# Fitting a nanobody to a C40 family peptidase

A surface that mixes aromatic rings, charges and exposed backbone asks a binder to do two things at once: cover the nonpolar parts and supply partners for the polar groups it takes out of water. The site studied here, on a C40 family peptidase from Limnobacter, posed that problem. All structures and binding outcomes below were predicted by a model, and none was measured in an experiment.

Target sequence: MTYWAIQYLNKPWVSGGVGPDAFDCWGFVRYIKRHHEGVELPVIAVDGNDPRAVLKAFRQHPELQRYEVLEKNPQPGDVVLMKHSKHPTHCGVWIDADGGGVLHCAQGSGVVFQTLHSLKATGWAGVLFYRLKPEFQKA

Starting nanobody (VHH), numbered sequentially and not by an antibody scheme: EVKLVESGGGLVQPGGSLRLSCAASGSTSGLIIMGWYRQTPGKQRDLVADILSSGVPGYGDSVKGRFTISRDNTKNTVYLQMNSLKPEDTAVYYCYGRKRNRFAYWGQGTQVTVSS

Predicted complex (target, then binder):
């Protein structure tokens, strides 16, 4: 069976991109969650070239109450926030390909898949996993 | 396994209206989302509208307030009401549908032309 995530690899990054042919960081996460899991993440009305502002707005959003935040043991579907230092500046979705990793769309590289080891090697010092609580996963 | 068939496209004057329909047949259980993308030659596909099986719609910025998507789960059909049409809405409109963690199913497309 061909793994569904392969259809997104190398799709380009575009400011404000919402898919299916091009995405920005948050637009890609929203697309994957909506199209592959039926989950509506909030639209963040800020500059798509400022992912720190987008992720700050997400973390302060009232919908966050529907999510648990984890530092370990990711599961497929987790929204992954990534940081170089103090504040998250990038995001993706955890998938179970190749033993697990993050599918994300980055300026300059487009949609790529990276394991936690690869993320660390490319400068991402920390990750947070946001998982929809079980009571909100049902239809 | 799932076949999508669009209807309702055509030629319309600026300011006019059209209603697109897309019927899904085959193994249609588990279609968590259905919707419409549009494409002009040489350009990427743009989101027009989509709707979850739960009834939660989503719209592209250029069509908000003018287009309305709806879905009849008993008929596995999605509808796009397009009002206040503009020449820039001219495109091939593709129906799509997707099951959880699968490749999307796409229709063959229907032409919408907005011209005097």
């Amino acid at each position: 069976m061909t793994y569904w995530a392969i259809q997104y690899l190398n799709k380009p990054w575009v400011s404000g991109g919402v898919g299916p042919d091009a995405f920005d960081c948050w637009g890609f996460v929203r697309y994957i969650k909506r199209h592959h899991e039926g989950v509506e993440l909030p639209v963040i009305a800020v500059d798509g070239n400022d992912p720190r502002a987008v992720l700050k707005a997400f973390r302060q959003h009232p919908e966050l109450q529907r999510y648990e935040v984890l530092e370990k043991n990711p599961q497929p579907g987790d929204v992954v926030l990534m940081k170089h230092s103090k504040h998250p500046t990038h995001c993706g979705v955890w998938i179970d390909a190749d033993g697990g990793g993050v599918l994300h769309c980055a300026q300059g590289s487009g949609v790529v898949f990276q394991t936690l080891h690869s993320l660390k090697a490319t400068g991402w010092a920390g990750v947070l996993f946001y998982r929809l609580k079980p009571e909100f996963q049902k239809a | 396994e799932v076949k999508l068939v669009e209807s309702g496209g055509g030629l319309v004057q600026p300011g006019g209206s059209l209603r697109l329909s897309c019927a899904a047949s085959g193994s249609t259980s588990g279609l968590i989302i259905m919707g419409w993308y549009r494409q002009t030659p040489g350009k990427q596909r743009d989101l027009v509208a989509d709707i979850l099986s739960s009834g939660v719609p989503g719209y592209g910025d250029s069509v908000k307030g003018r287009f309305t998507i709806s879905r009849d789960n008993t008929k596995n059909t999605v509808y796009l009401q397009m009002n206040s049409l503009k020449p820039e809405d001219t495109a091939v409109y593709y129906c799509y549908g997707r099951k959880r963690n699968r490749f999307a199913y796409w229709g063959q497309g229907t032409q919408v032309t907005v011209s005097s």

The nanobody's CDR loops gathered around the target's helical residues R34 to E37, with CDR3 also reaching target W4 and Q7. The binder's framework residues Y37, Q44 and R45 met a target loop at P20 and D21. Each mutant was built from the best design so far and compared with it.

## L52F

Relative to the starting design, L52F made the nanobody a far poorer predicted binder. In CDR2, L52 had rested against target R34 and G38. With phenylalanine there, the complex could not be modelled reliably, so the new contacts are unknown. A rigid ring may have been too bulky for the space.

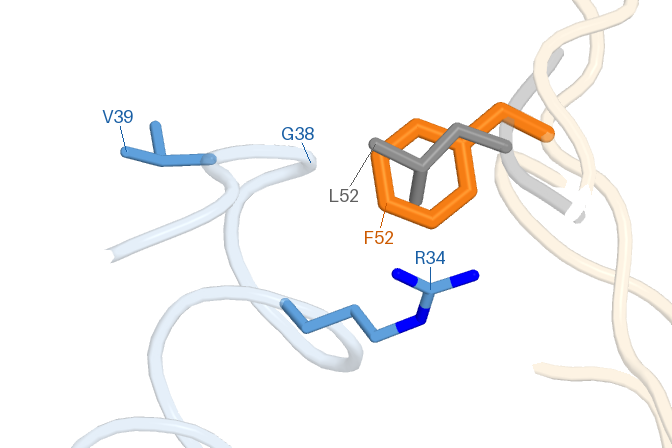
L52F beside target R34, G38 and V39, with the old side chain in gray, the new one in orange and the target's residues in blue. Each close-up shows one of several predicted models, with close polar atoms joined by dashes; some don't hold up in repeat predictions, and the text doesn't count them.

## R102S

Predicted affinity for the R102S mutant went up. This CDR3 position only grazed target W4, Q7 and H36, whether it held arginine or serine, so the contacts did not explain the gain. Shedding a long, charged side chain that did little may have helped. R102S was carried forward.

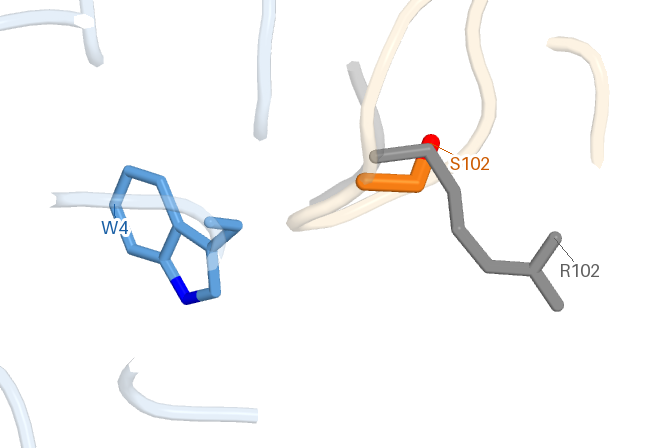
R102S near target W4.

## S53R + R100I + F103G

Set against the best design so far, S53R + R100I + F103G was predicted to bind much more weakly. In CDR2, R53 just reached target A139, where serine had made no lasting contact. In CDR3, I100 gave up arginine's contact with target E37 and only brushed H36, while G103 lost the ring that had covered target W4, I6 and Q7.

Binder N101 gained a hydrogen bond to target W4, but the bonds from binder R98 to target Q7 and from N101 to the target H36 backbone disappeared. Weakened CDR3 packing was a plausible cause, though no replacement was isolated.

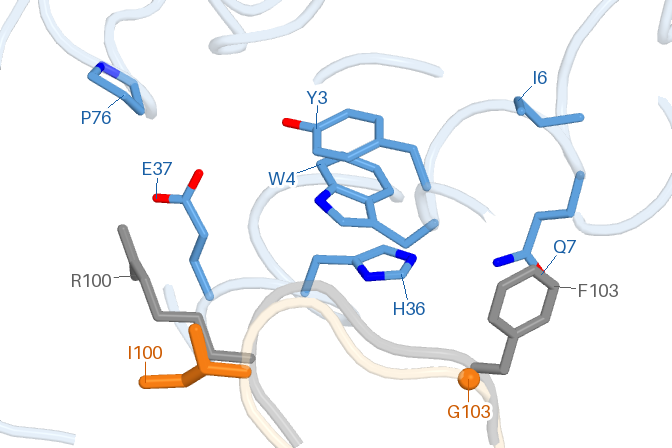
R100I and F103G with target residues including W4, I6, Q7, H36 and E37.

## I32N + S54L + R100K

Making I32N + S54L + R100K would probably compromise binding. In CDR1, I32 had lain against target H36 and E37, whereas N32 hydrogen-bonded to the backbone of target R34 and H35. L54 in CDR2 met target K138, where serine had skimmed A139, and K100 settled on target H36 instead of E37. Binder Y96 also gained a bond to target Y31.

New hydrogen bonds need not pay, since polar groups must first give up water. None of the replacements was adopted.

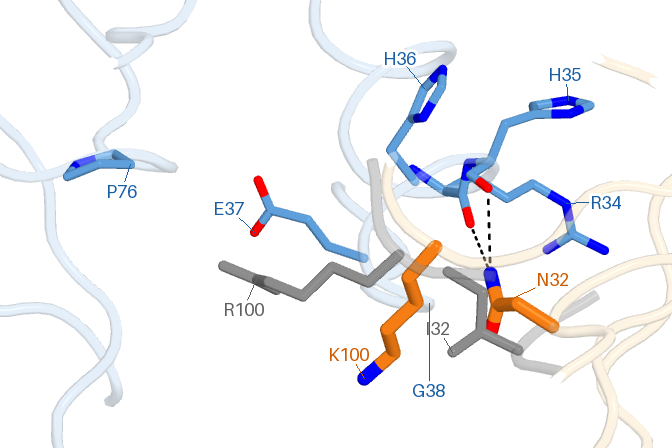
I32N and R100K with target residues including R34, H35, H36 and E37.

## I33R

In the model, the I33R mutant engaged the target far less strongly than the best design so far. I33 in CDR1 had sat against target R34 and H35, and no trustworthy arrangement emerged for the mutant. A long, positive side chain beside the target's own arginine probably brought crowding, repulsion or both.

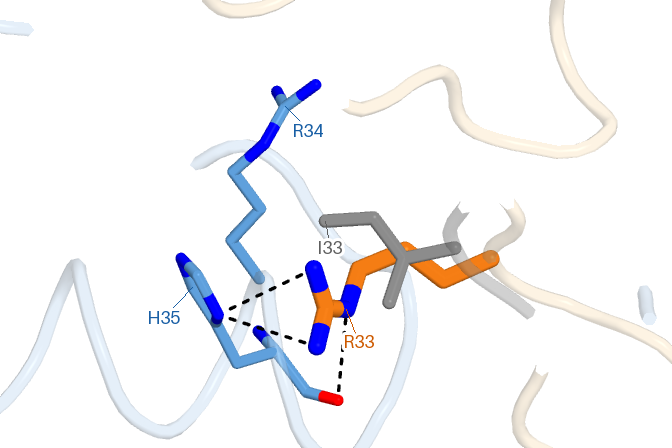
I33R beside target R34 and H35.

## I32F + R98N + R100K

Compared with the best design so far, I32F + R98N + R100K gave a poorer predicted binder. F32 spread over target H35 to G38, more widely than isoleucine had. In CDR3, N98 bonded to the target H35 backbone, replacing arginine's bond to Q7 and its packing against H35 and H36. K100 lost target E37 and hardly reached H36.

Elsewhere, binder Y37, N101 and A104 gained bonds to target H35, W4 and Q7 respectively, while N101 lost its backbone bond to target H36. Both mutants containing R100K fared worse, which made it a suspect without isolating it.

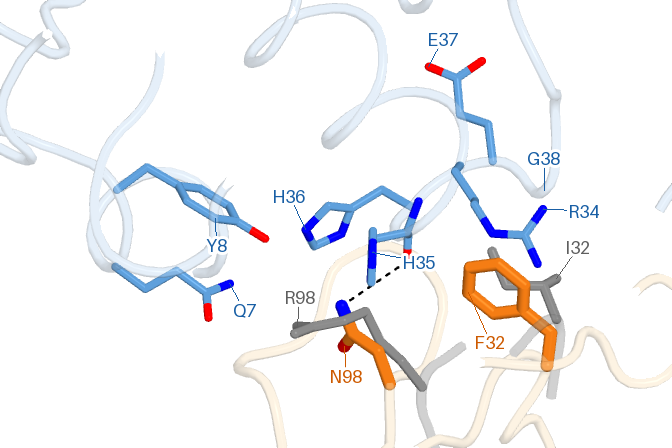
I32F and R98N with target Q7, Y8 and R34 to G38.

## V56S

Predicted affinity for the V56S mutant stayed about the same. Valine and serine at this CDR2 position both made a backbone hydrogen bond with target R34, which presumably made side-chain identity unimportant. Binder R100 lost its packing against target E37 at no evident cost. Valine was retained.

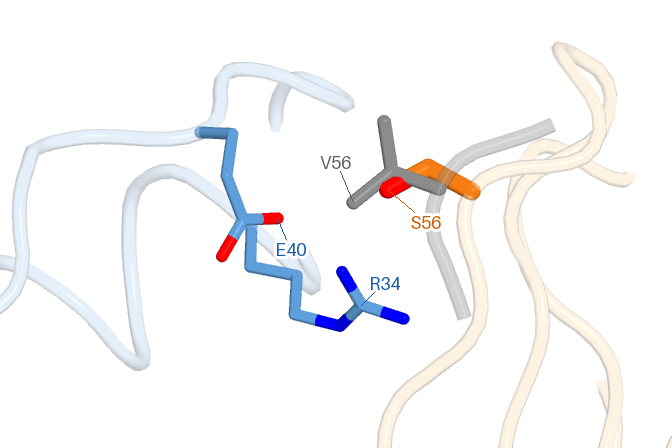
V56S near target R34 and E40.

## R98T

Of the R98T mutant and the best design so far, the mutant was predicted to bind more tightly. Threonine gave up arginine's hydrogen bond to target Q7 but still lay against H35 and H36. The backbone bond to target H36 passed from binder N101 to K99 and R100, and N101 bonded to target W4.

The shorter side chain may have let CDR3 settle more favorably against the helix. R98T joined R102S in the design.

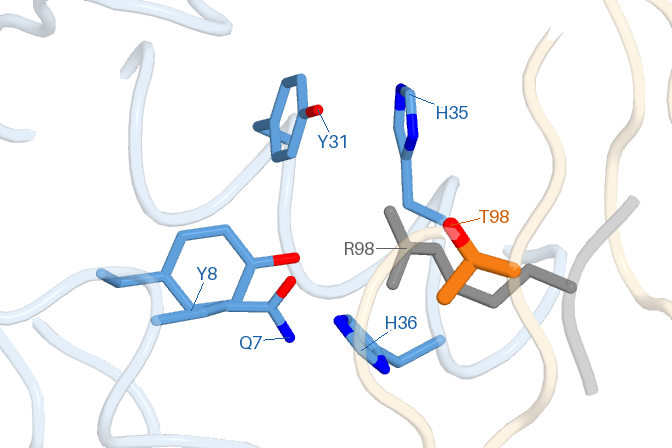
R98T with target Q7, Y8, Y31, H35 and H36.

## F103L

With F103L, binding would probably be about unchanged. Phenylalanine had covered target Y3, W4 and Q7, and leucine covered T2, W4 and Q7. Another sizeable hydrophobic group could apparently do the ring's job. Phenylalanine stayed.

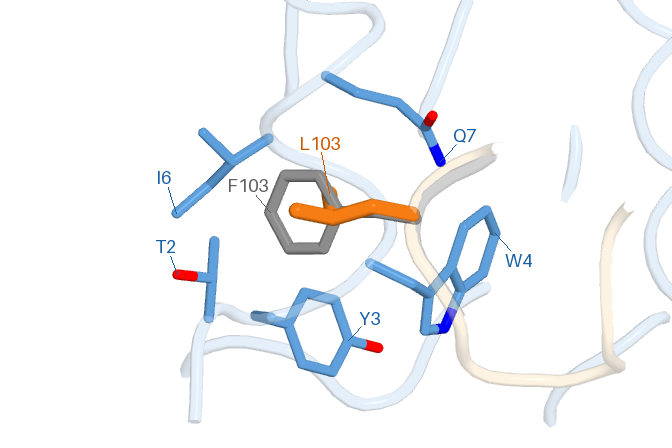
F103L with target T2, Y3, W4, I6 and Q7.

## I32L + S53L + N101K

The I32L + S53L + N101K mutant was predicted to engage the target more strongly than the best design so far. Where I32 had contacted target H35 and H36, L32 lay along H36, E37 and G38. Position 53 made no persistent contact as either residue. K101 lost asparagine's hydrogen bond to target W4 but stayed against it, as suits lysine's long hydrocarbon stem.

Binder R100 gained packing against target H36 and a bond to the E37 backbone, and framework W106 met target P20, while T98 eased off target H36. The credit could not be divided, and all three replacements were carried forward.

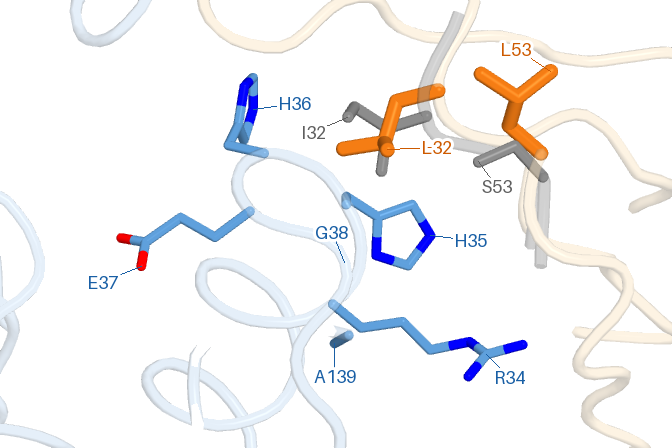
I32L and S53L with target R34 to G38 and A139.

## K101G

Relative to the best design so far, K101G made a far poorer predicted binder. Lysine had leaned on target W4, but glycine only grazed W4 and H36. Neighboring binder R100 lost both its backbone bond to target H36 and its packing there, although T98 gained a bond to the target H35 backbone. Glycine probably both uncovered the tryptophan and loosened the loop.

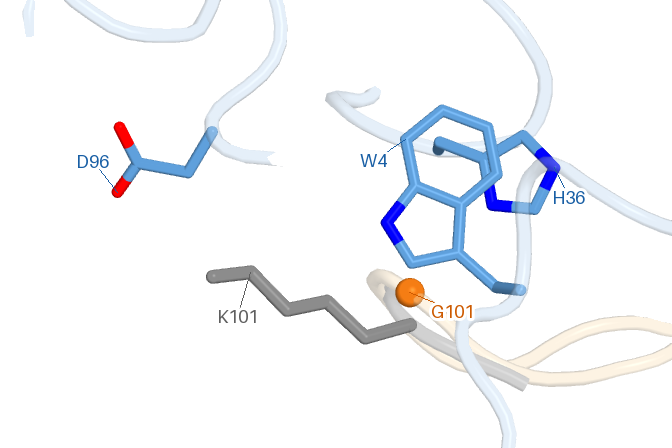
K101G with target W4, H36 and D96.

## R100N

Predicted affinity for the R100N mutant fell sharply. Arginine had lain across target H36 and E37, with a backbone bond to H36 and a bond to the backbone of E37. Asparagine kept only packing against H36, and new contacts from binder T98 to target H35 and H36 did not compensate. This single replacement suggested that arginine's reach and hydrogen-bonding ability mattered here.

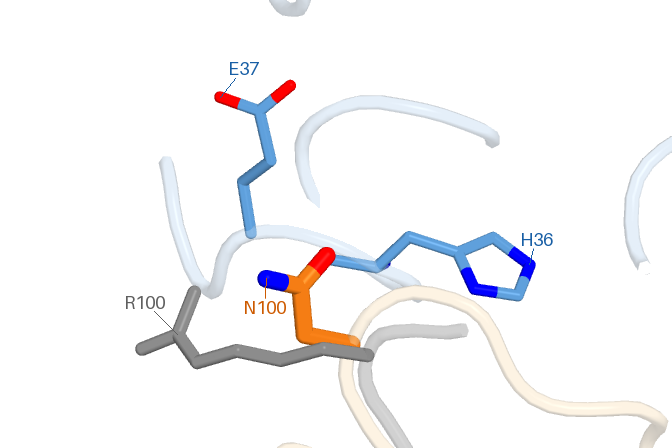
R100N beside target H36 and E37.

## L52P

Against the best design so far, L52P was predicted to bind much more weakly. Leucine had contacted target R34 and G38, whereas proline scarcely reached R34. Binder T98 again gained a bond to the target H35 backbone. Proline is short and constrains the main chain, so together with L52F this result suggested a need for leucine's particular size and shape.

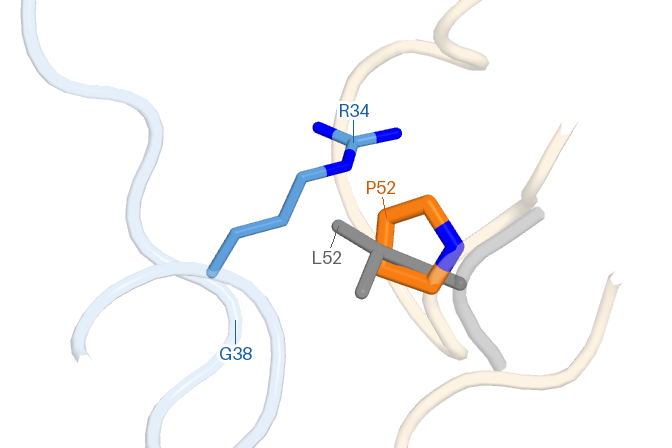
L52P beside target R34 and G38.

## Y96I + T98D + F103G

Introducing Y96I + T98D + F103G would probably compromise binding severely. In CDR3, Y96 had bonded to target Y31 and rested against H35, while I96 was left on the fringe of both. D98 hydrogen-bonded to target H35, where threonine had made only light contact. G103 lost the packing against target W4 and just brushed Q7. Removing aromatic cover and placing a charge in the interface could each have contributed.

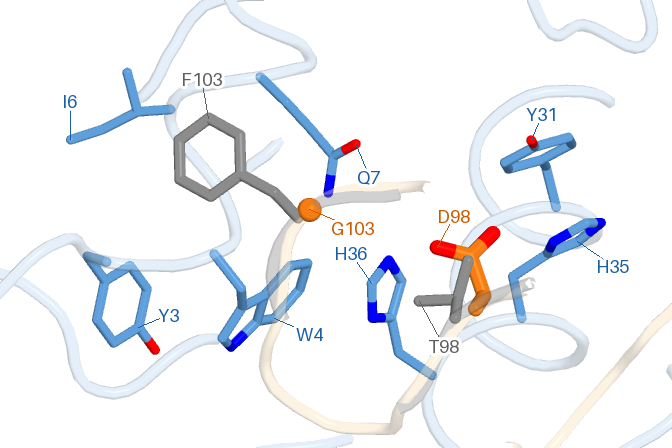
T98D and F103G with target residues including W4, Q7, Y31, H35 and H36.

## D50E

As modelled, the D50E mutant engaged the target far less strongly than the best design so far. Glutamate kept this CDR2 position's salt bridge to target R34, and added packing against R34 and a bond to H35. Binder T98 also bonded to the target H35 backbone.

However, binder L52 and V56 lost their contacts with target R34, and framework R45 lost its packing against target D21. The extra methylene probably displaced the surrounding interface, even though the charge was conserved.

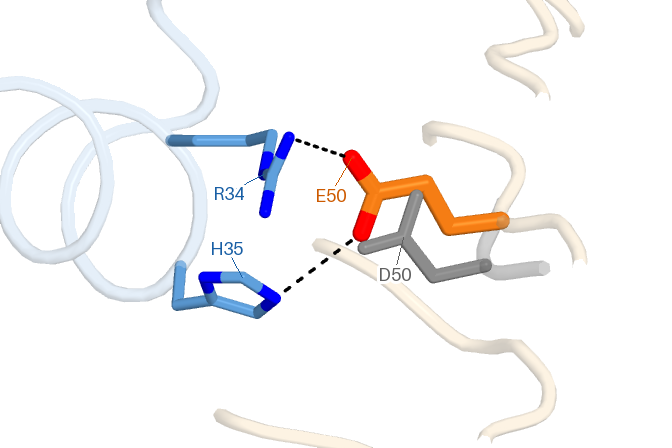
D50E beside target R34 and H35.

## L32N + T98N + F103P

Measured only by prediction against the best design so far, L32N + T98N + F103P gave a much poorer binder. N32 exchanged leucine's packing along target H36 to G38 for bonds to the R34 and H35 backbone. N98 bonded to target H36, which threonine had only skimmed. P103 contacted target T2 instead of W4 and Q7. Polar bonds again seemed a poor trade for nonpolar cover, although proline may also have distorted CDR3.

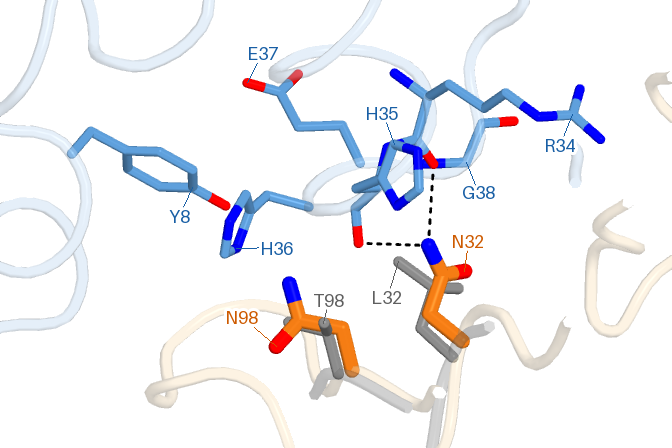
L32N and T98N with target Y8 and R34 to G38.

## F103L in the L32, L53, K101 background

Predicted affinity for the F103L mutant stayed about level in this background too. Leucine contacted target T2 and Q7, where phenylalanine had contacted W4 and Q7. Direct packing against W4 from this position therefore seemed dispensable while a sizeable hydrophobic side chain remained nearby. Phenylalanine was kept.

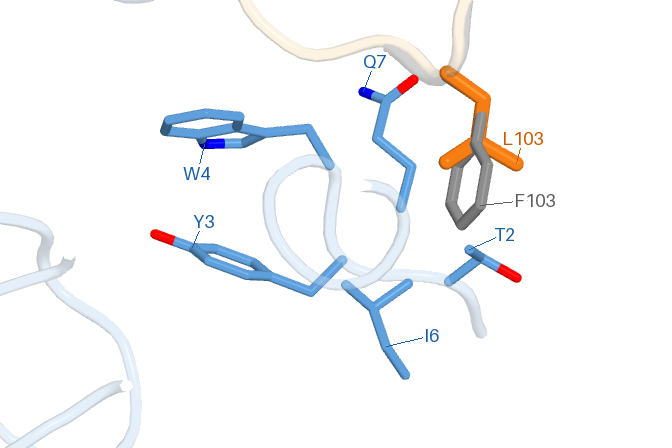
F103L with target T2, Y3, W4, I6 and Q7.

## V56L

The V56L mutant and the best design so far were predicted to bind about equally. Leucine preserved the backbone bond with target R34, as serine had, supporting the inference that the side chain here mattered little. Valine remained.

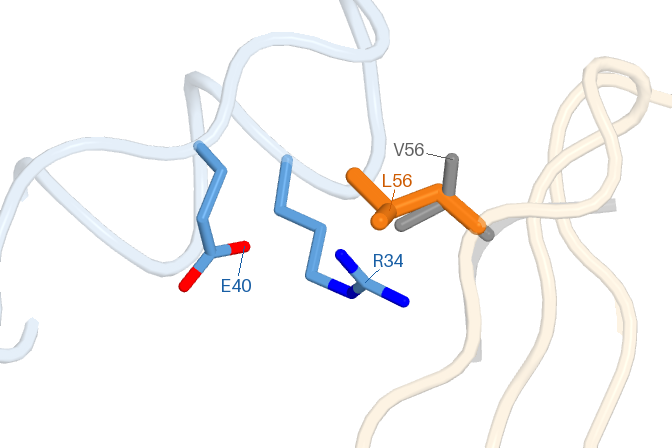
V56L near target R34 and E40.

## The resulting design

The best design overall carried I32L + S53L + R98T + N101K + R102S. It was predicted to bind far better than the starting nanobody, and its interface was modelled with confidence.

Final sequence: EVKLVESGGGLVQPGGSLRLSCAASGSTSGLLIMGWYRQTPGKQRDLVADILLSGVPGYGDSVKGRFTISRDNTKNTVYLQMNSLKPEDTAVYYCYGTKRKSFAYWGQGTQVTVSS

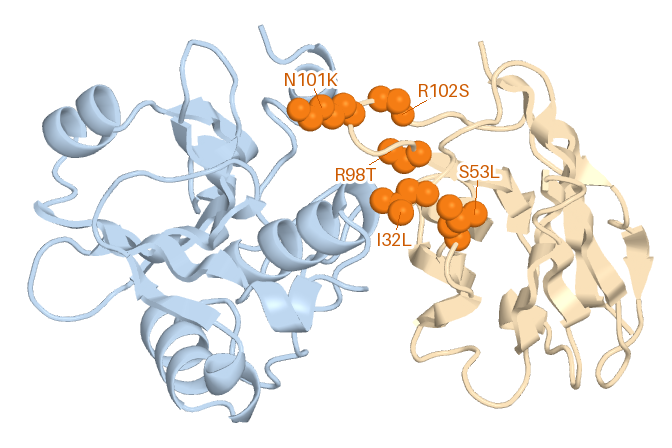
The final complex, with the target in pale blue, the binder in pale orange and the side chains that differ from the start as orange spheres.

## What this target wants from a binder

Around target R34, the predictions favored binder I33, D50 and L52: closely fitting aliphatic side chains and a short acid. Arginine at 33, glutamate at 50 and phenylalanine or proline at 52 each carried a large predicted penalty. Position 56 accepted valine, serine or leucine.

Along target H35 to G38, the predictions favored threonine over arginine at binder position 98, and arginine at 100, where it reached the target backbone. Leucine at 32 and tyrosine at 96 also belonged to the favored design, although changes there were tested only in combinations.

Near target W4 and Q7, the predictions favored lysine over glycine at binder position 101, serine over arginine at 102, and either phenylalanine or leucine at 103. Framework Y37, Q44, R45 and W106 met target P20 and D21 but were never varied.

Overall, the predictions favored close fit and an intact CDR3 hold on the helix. They argued against glycine or proline at packing positions, and against adding hydrogen bonds at the expense of neighboring contacts.